# Side-chain changes in an antibody Fv against an ATP-cone domain

The target was a bacterial ATP-cone domain-containing protein.

Target sequence: MRKMEKKMVVKRDGTNEEFDRNKVFNSIVGATGTPEEAEKITSGIESWVNNSMEPIKTLDIRSRVAAALKGTNPTAAQLYETYEKPA

Starting Fv, with each chain numbered sequentially and its residues prefixed H: (heavy) or L: (light) to distinguish them from the target's: VH: EVQLVESGGGLVQPGGSLRLSCAASGFTLSFHTMHWVRQAPGKGLEWVASILSVSDLTSYADSVKGRFTISADTSKNTAYLQMNSLRAEDTAVYYCARNMPYGYDDDYPGFGLDYWGQGTLVTVSS VL: DIQMTQSPSSLSASVGDRVTITCRASQSIYGEVAWYQQKPGKAPKLLIYSTSNLQSGVPSRFSGSRSGTDFTLTISSLQPEDFATYYCQQFNVYSRTWTFGQGTKVEIK

The two are predicted to dock like this:
């Protein structure tokens, strides 16, 4: 079933990369300092990616993390909403 | 251009205090975890402290807890390390370094220290 | 609490050799590692961030990888300018602390 498939995400340039939950977790704990909150949000993202029939965009993961943070850690949500990739 | 300039090093007696400054330019300091990393003469790198000021997150190495305080003044775009109760083993070059940006992205910025100052020497000696 | 044991502590190699430096975490970690190069009298320079990502401006002969708790920096073909000391660094997500390995000095034969 779905657990046998490697889940892919779509990068900004349209190329694919394997979903790595540790990337999501580390970015959240870096900003929040709270591993429990990071794990809760990461688990939600992981479930969403695993249940999607199409590859998820990396920018949509970012937006969903920011939305999950707004109620409990608006500063961390701001970091995600205002981050710009260096040119 | 991103730049970090440390200052405030010097010669101090054991038990004394110093305050180091890290003036940042080319980026907004409060949105980055800023680090102090030291290197004793002829030795390796040792992480000392970090601050993410926008989130009020600070952390310290065990060797400096209770003696050192990291802080930031966002209006001056500057981080500080207040060092109290200094000991001979605190003698080192102290570097200020910037953590890569947070946020989930294609490049997935991590916990790498992408910019470093040139360091300021602290000598603790009688 | 997490220790990073870097090996070897020093090595000598010839230009063109493949060089491998290993950092082992004392426990399983969620975090990524970064690799730094430091030349005498200079600040460290970031080479590899997030375990395997090459920092901008770093030559492609440098690469990073992971197997379990073992993190590896590889220089595929050693150049004279690669004479330096190399450090790994990790982040402990639970204690919010950063740890450097003790360093590996690379000398050109």
């Amino acid at each position: 079933m779905r657990k046998m498939e490697k889940k892919m995400v779509v990068k900004r340039d349209g190329t694919n990369e394997e979903f790595d939950r540790n990337k999501v977790f580390n970015s959240i704990v870096g900003a929040t300092g709270t591993p429990e909150e990071a794990e809760k949000i990461t688990s939600g993202i992981e479930s969403w990616v695993n249940n999607s029939m199409e590859p998820i965009k990396t920018l949509d993961i970012r937006s969903r993390v920011a939305a999950a943070l707004k109620g409990t850690n608006p500063t961390a949500a701001q970091l995600y909403e205002t981050y710009e990739k260096p040119a | 251009e991103v730049q970090l300039v440390e200052s405030g090093g010097g010669l101090v007696q054991p038990g004394g205090s110093l305050r180091l400054s890290c003036a940042a330019s080319g980026f907004t300091l409060s949105f980055h975890t800023m680090h102090w990393v030291r290197q004793a003469p002829g030795k390796g790198l040792e992480w000392v402290a970090s601050i993410l000021s926008v989130s009020d997150l600070t952390s310290y190495a065990d060797s400096v807890k209770g003696r050192f305080t990291i802080s930031a003044d966002t209006s001056k775009n500057t981080a500080y390390l207040q060092m109290n109760s200094l000991r001979a083993e605190d003698t080192a070059v102290y570097y200020c370094a910037r953590n890569m940006p947070y946020g989930y992205d294609d490049d997935y910025p991590g916990f790498g220290l992408d910019y470093w100052g040139q360091g300021t020497l602290v000598t603790v000696s009688s | 609490d997490i220790q990073m044991t870097q090996s070897p502590s020093s090595l000598s190699a010839s230009v063109g050799d493949r060089v491998t430096i290993t950092c082992r975490a004392s426990q399983s970690i969620y975090g990524e590692v970064a690799w730094y190069q430091q030349k005498p009298g200079k600040a460290p320079k970031l080479l590899i961030y997030s375990t395997s990502n090459l920092q901008s401006g770093v030559p492609s002969r440098f690469s990073g990888s992971r197997s379990g708790t073992d993190f590896t920096l590889t220089i595929s073909s050693l150049q004279p300018e690669d004479f330096a000391t190399y450090y790994c660094q990790q982040f402990n997500v639970y204690s919010r602390t950063w740890t450097f390995g003790q360093g590996t000095k690379v000398e050109i034969k």

All structures and binding outcomes were computed, and none was measured.

## CDR-H2 and CDR-L1

The first candidate, H:L52Y, replaced a CDR-H2 leucine that lay against the target's Ala31. The predicted call was weaker binding than the starting design, which remained the template. No reliable pose emerged, so the cause was uncertain, although an aromatic ring may have been too bulky here.

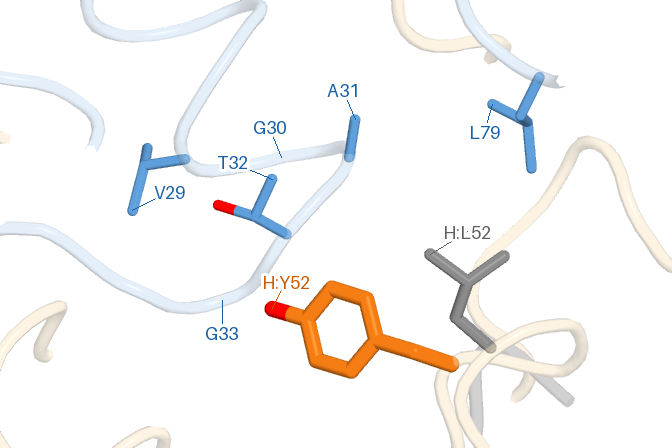
H:L52Y near target residues Ala31, Thr32 and Gly33, with the old side chain gray, the new one orange and the target's residues blue. Here and below, any dashes link polar atoms that lie close in one sampled model; some don't hold up in repeat predictions, and the text doesn't count them.

L:G31V added a side chain to a CDR-L1 glycine that only grazed Asn26. With this change, binding was expected to stay about level, and the template was kept. The valine found no lasting partner. L:Tyr30 gained a hydrogen bond to Glu39 while H:Phe111 lost Gly30, shifts that may have offset each other.

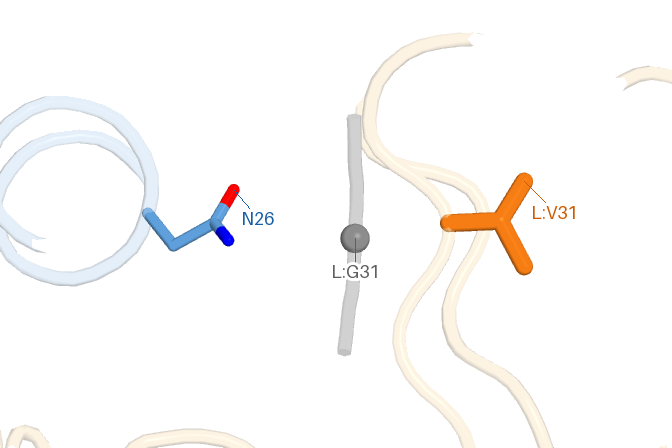
L:G31V beside the target's Asn26.

## CDR-H3 and the neighbouring loops

H:G103A altered a CDR-H3 glycine that had brushed Ser27 and Tyr80. Predicted affinity was higher, and this candidate became the template. The new methyl group nestled against Tyr80 and Tyr83, and H:Pro109 gained contact with Ser27. Alanine probably filled a small space beside the two rings, and may also have stiffened the loop.

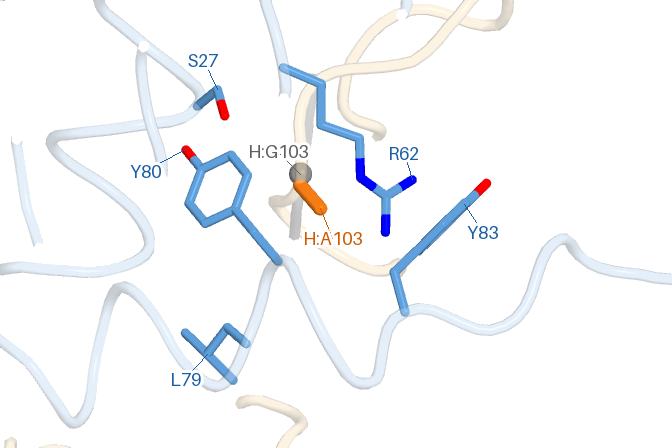
H:G103A with the target's Ser27, Tyr80 and Tyr83.

H:S55D put a charge in place of a CDR-H2 serine that hydrogen-bonded to the backbone of Ala31. This candidate was modelled as a far poorer binder than the template. The aspartate touched and hydrogen-bonded to Thr75 instead. A carboxylate is costly to strip of water and cannot donate a hydrogen bond to a backbone carbonyl, so it probably suited this uncharged patch badly.

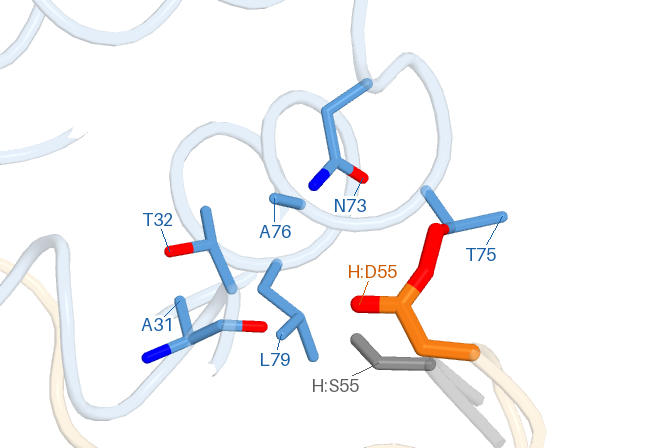
H:S55D among the target's Ala31, Thr32 and Thr75.

The next candidate was H:P101F + H:Y102K + L:V93F. The proline had touched Tyr83, the tyrosine had covered Gly30 and Ala31 with a backbone hydrogen bond to Ser27, and the CDR-L3 valine had met Phe25 and Val29. The prediction was that the combination strengthened binding, and it became the template.

H:Phe101 now spanned Gly30, Ala31, Leu79 and Tyr83, taking over the surface vacated by the tyrosine, while H:Lys102 lay along Tyr83. L:Phe93 kept the valine's partners, and H:Ser55 now hydrogen-bonded to Asn73 and the Thr32 backbone. Better coverage of nonpolar surface was a plausible explanation, but no single change could be credited.

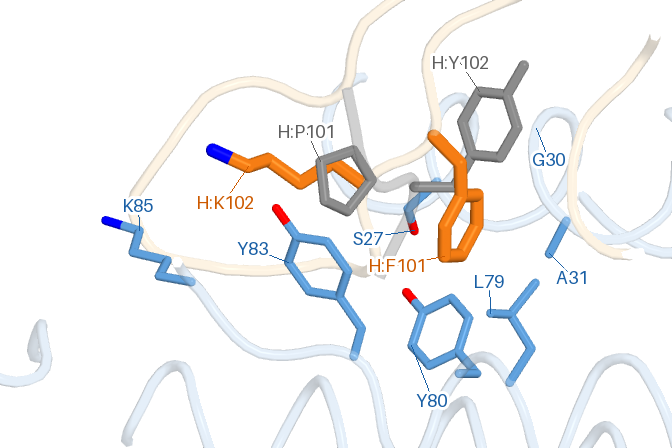
H:P101F + H:Y102K with the target's Gly30, Ala31, Leu79 and Tyr83.

H:P109T removed a CDR-H3 proline resting on Lys23, Asn26 and Ser27 of a target helix. The computed verdict was much weaker binding. Threonine retained Ser27 and hydrogen-bonded to the Lys23 backbone, but the salt bridge from H:Asp107 to Lys85 disappeared, as did hydrogen bonds from H:Asp105 and H:Ser55. These scattered losses suggested that the rigid proline had held the loop in shape.

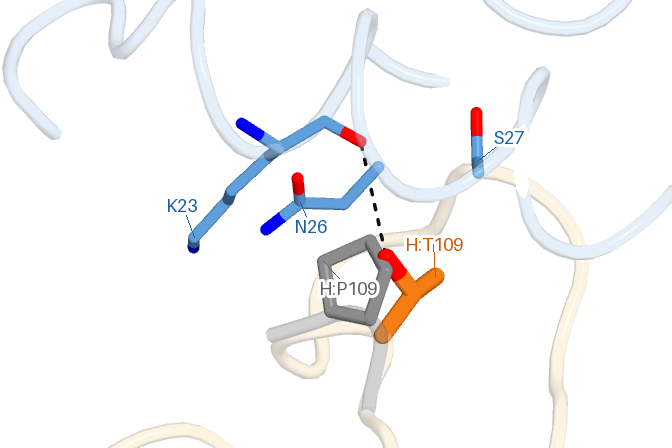
H:P109T against the target's Lys23, Asn26 and Ser27.

L:Y94R exchanged a CDR-L3 tyrosine that leaned on Pro35 and Glu36. Once arginine was in place, binding was expected to decrease relative to the template. It formed a salt bridge with Glu36 but gave up Pro35, and L:Phe91 lost Val29. An exposed ion pair apparently did not repay the loss of a ring against proline, even with new contacts from L:Tyr30 and H:Val54.

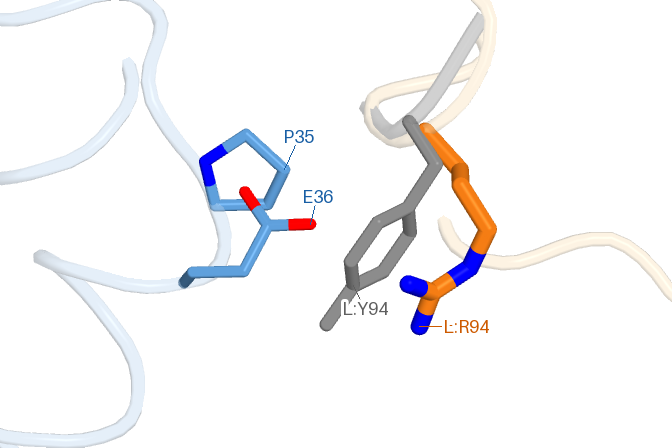
L:Y94R beside the target's Pro35 and Glu36.

## The tip of CDR-H3 and its supports

H:S55A + H:D106G + H:P109T changed the serine bonded to Thr32 and Asn73, the proline on the helix, and an aspartate at the loop tip. That aspartate had touched Lys11 and Arg12 and hydrogen-bonded to Thr58 and the Arg12 backbone, with its own backbone bonded to Lys23. Predicted affinity was far below the template's.

Alanine scarcely reached Thr32, glycine kept only the Lys23 bond, and threonine sat as before. Because H:P109T had been very damaging alone, it could have explained the result, leaving the other two changes unjudged.

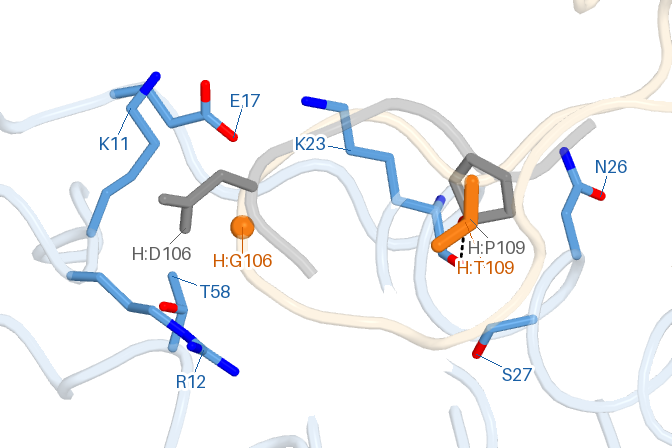
H:D106G + H:P109T with the target's Lys11, Arg12, Lys23, Ser27 and Thr58.

H:F101I + H:D106E + L:Y94V altered the ring spanning Gly30, Ala31, Leu79 and Tyr83, the aspartate by Lys11 and Arg12, and the tyrosine on Pro35 and Glu36. The candidate was predicted to be a much worse binder, and no dependable pose was obtained. Losing two aromatic contacts at once may have been responsible, but their effects could not be separated from that of the longer acid.

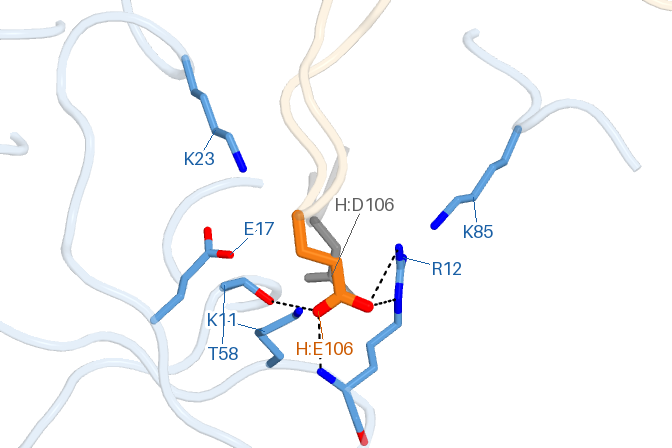
H:D106E near the target's Lys11, Arg12 and Thr58.

H:A103V + H:Y104F + H:D106A changed the alanine beside Tyr80 and Tyr83, the same aspartate, and the tyrosine between them. H:Tyr104 had been surrounded by Lys23, Val24, Thr58, Ile61, Arg62 and Tyr80, with a backbone hydrogen bond to Tyr80. The modelling indicated that these changes greatly weakened binding.

The pose shifted, and the phenylalanine moved onto Ser27, Gly30, Ala31, Leu79, Tyr80 and Tyr83. Valine made only glancing contacts, while H:Ala106 met Arg62. Crowding at H:103 or loss of the tyrosine hydroxyl might have dislodged the loop, but neither was tested alone.

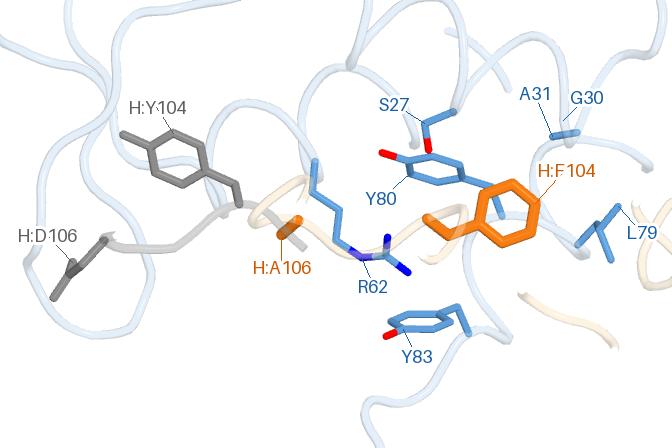
H:Y104F + H:D106A with the target's Ser27, Arg62, Tyr80 and Tyr83, the old binder laid onto the new pose.

H:Y104I changed only the tyrosine in the pocket around Val24, Thr58 and Ile61. The predicted call was far weaker binding, with no trustworthy pose. A shorter, branched side chain probably could not fill this pocket, which pointed to H:Tyr104 as an anchor.

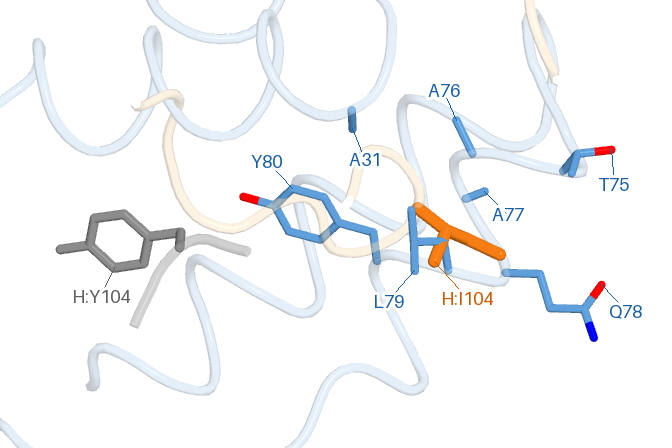
H:Y104I near the target's Ala31, Leu79 and Tyr80, the variant laid onto the earlier design's pose.

## CDR-H2 and the interface margins

H:L52V shortened the leucine, which in this template touched Thr32. Binding was expected to decrease. Valine contacted Gly33 instead, while L:Phe91 lost Val29 and L:Tyr94 lost Glu36. Since both a larger and a smaller residue had fared worse, leucine's size and shape seemed to suit the site.

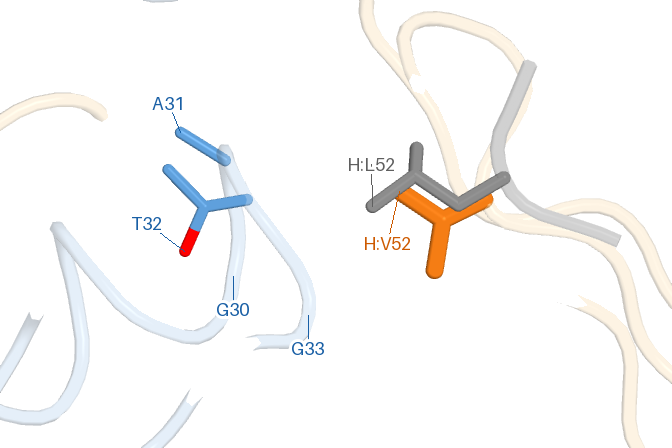
H:L52V beside the target's Thr32 and Gly33.

H:S55A + H:M100E + H:D106G again removed the serine bonded to Thr32 and Asn73 and the aspartate by Lys11, Arg12 and Thr58, and also replaced a CDR-H3 methionine with no stable target contact. Predicted affinity was higher, and this candidate became the template.

Alanine lightly touched Thr32 and Thr75, glutamate just reached Pro86, and glycine kept the backbone bond to Lys23. Elsewhere, H:Phe101 gained Tyr80 and L:Tyr30 gained Phe25. These contacts did not clearly explain the improvement, and no change was isolated. The serine and aspartate side chains were nevertheless dispensable in this setting, which further implicated H:P109T in the earlier triple change.

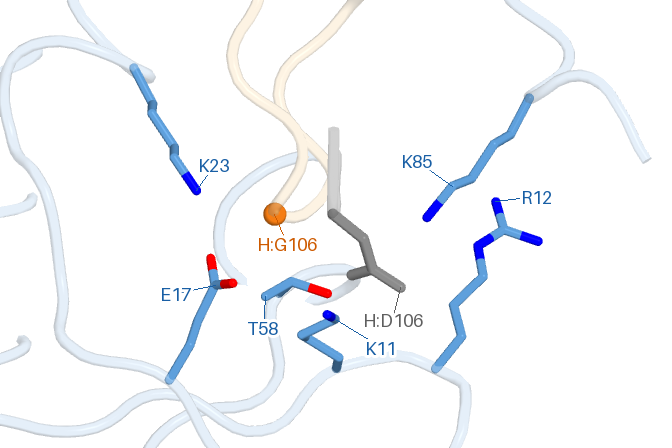
H:D106G with the target's Lys11, Arg12, Lys23 and Thr58.

H:V54T introduced a hydroxyl at a CDR-H2 valine that skimmed Thr75 and Leu79. The candidate was modelled as binding about as well as the template, which was retained. Threonine and H:Leu52 both settled against Leu79, and L:Phe93 reached Pro35. The similar shapes of valine and threonine probably made the exchange neutral at this marginal position.

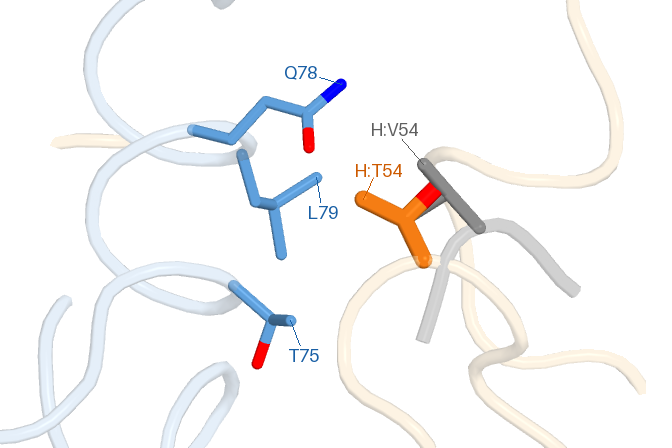
H:V54T near the target's Thr75 and Leu79.

H:K102I + H:G106K + L:Y30V replaced the lysine along Tyr83, the glycine bonded to Lys23, and the CDR-L1 tyrosine on Phe25 and Pro35. The prediction was that they weakened binding. Isoleucine made only faint contact with Ser27 and Tyr83, valine lost hold of the target, and H:Lys106 kept just the backbone bond. Lost packing, or a positive charge near the target's lysines, could each have contributed.

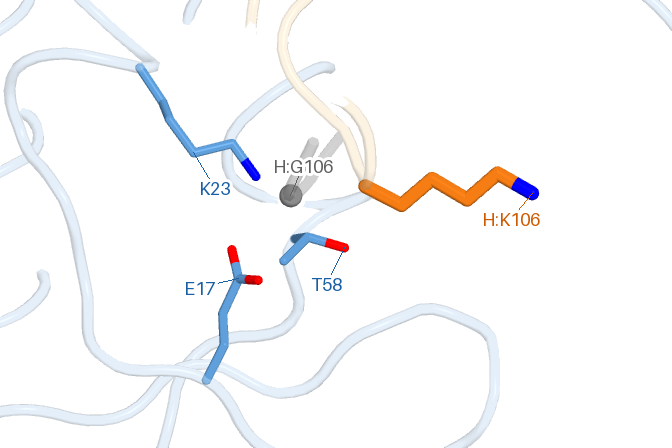
H:G106K with the target's Glu17, Lys23 and Thr58.

## The resulting interface

The best design carried H:S55A + H:M100E + H:P101F + H:Y102K + H:G103A + H:D106G + L:V93F. It had a confidently modelled interface and was predicted to bind far better than the starting Fv.

Its sequence was: VH: EVQLVESGGGLVQPGGSLRLSCAASGFTLSFHTMHWVRQAPGKGLEWVASILSVADLTSYADSVKGRFTISADTSKNTAYLQMNSLRAEDTAVYYCARNEFKAYDGDYPGFGLDYWGQGTLVTVSS VL: DIQMTQSPSSLSASVGDRVTITCRASQSIYGEVAWYQQKPGKAPKLLIYSTSNLQSGVPSRFSGSRSGTDFTLTISSLQPEDFATYYCQQFNFYSRTWTFGQGTKVEIK

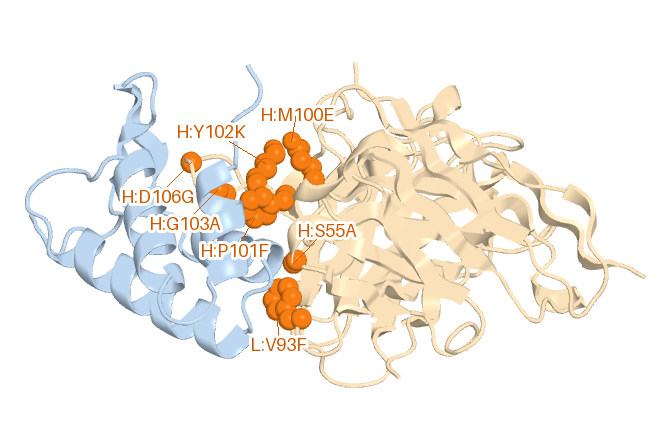
The whole final complex, with the target pale blue, the binder pale orange and side chains that differ from the start as orange spheres.

The predictions favored an interface carried by CDR-H3: tyrosine at H:104 in the pocket around Val24, Thr58 and Ile61, alanine at H:103 beside Tyr80 and Tyr83, and proline at H:109 against the Lys23 to Ser27 stretch of helix. Phenylalanine at H:101, covering Gly30, Ala31 and Leu79, and glycine at H:106 were favored only within combinations. H:Asp107 kept its salt bridge to Lys85.

Around this core, the models preferred leucine at H:52 and tyrosine at L:94 against Pro35, while rings at L:30 and L:93 covered Phe25. H:54 and L:31 tolerated the changes tried. The predictions argued against a carboxylate at H:55, a larger or smaller residue at H:52, and giving up the ring of H:Tyr104, H:Pro109 or L:Tyr94, even where the replacement gained a hydrogen bond or salt bridge.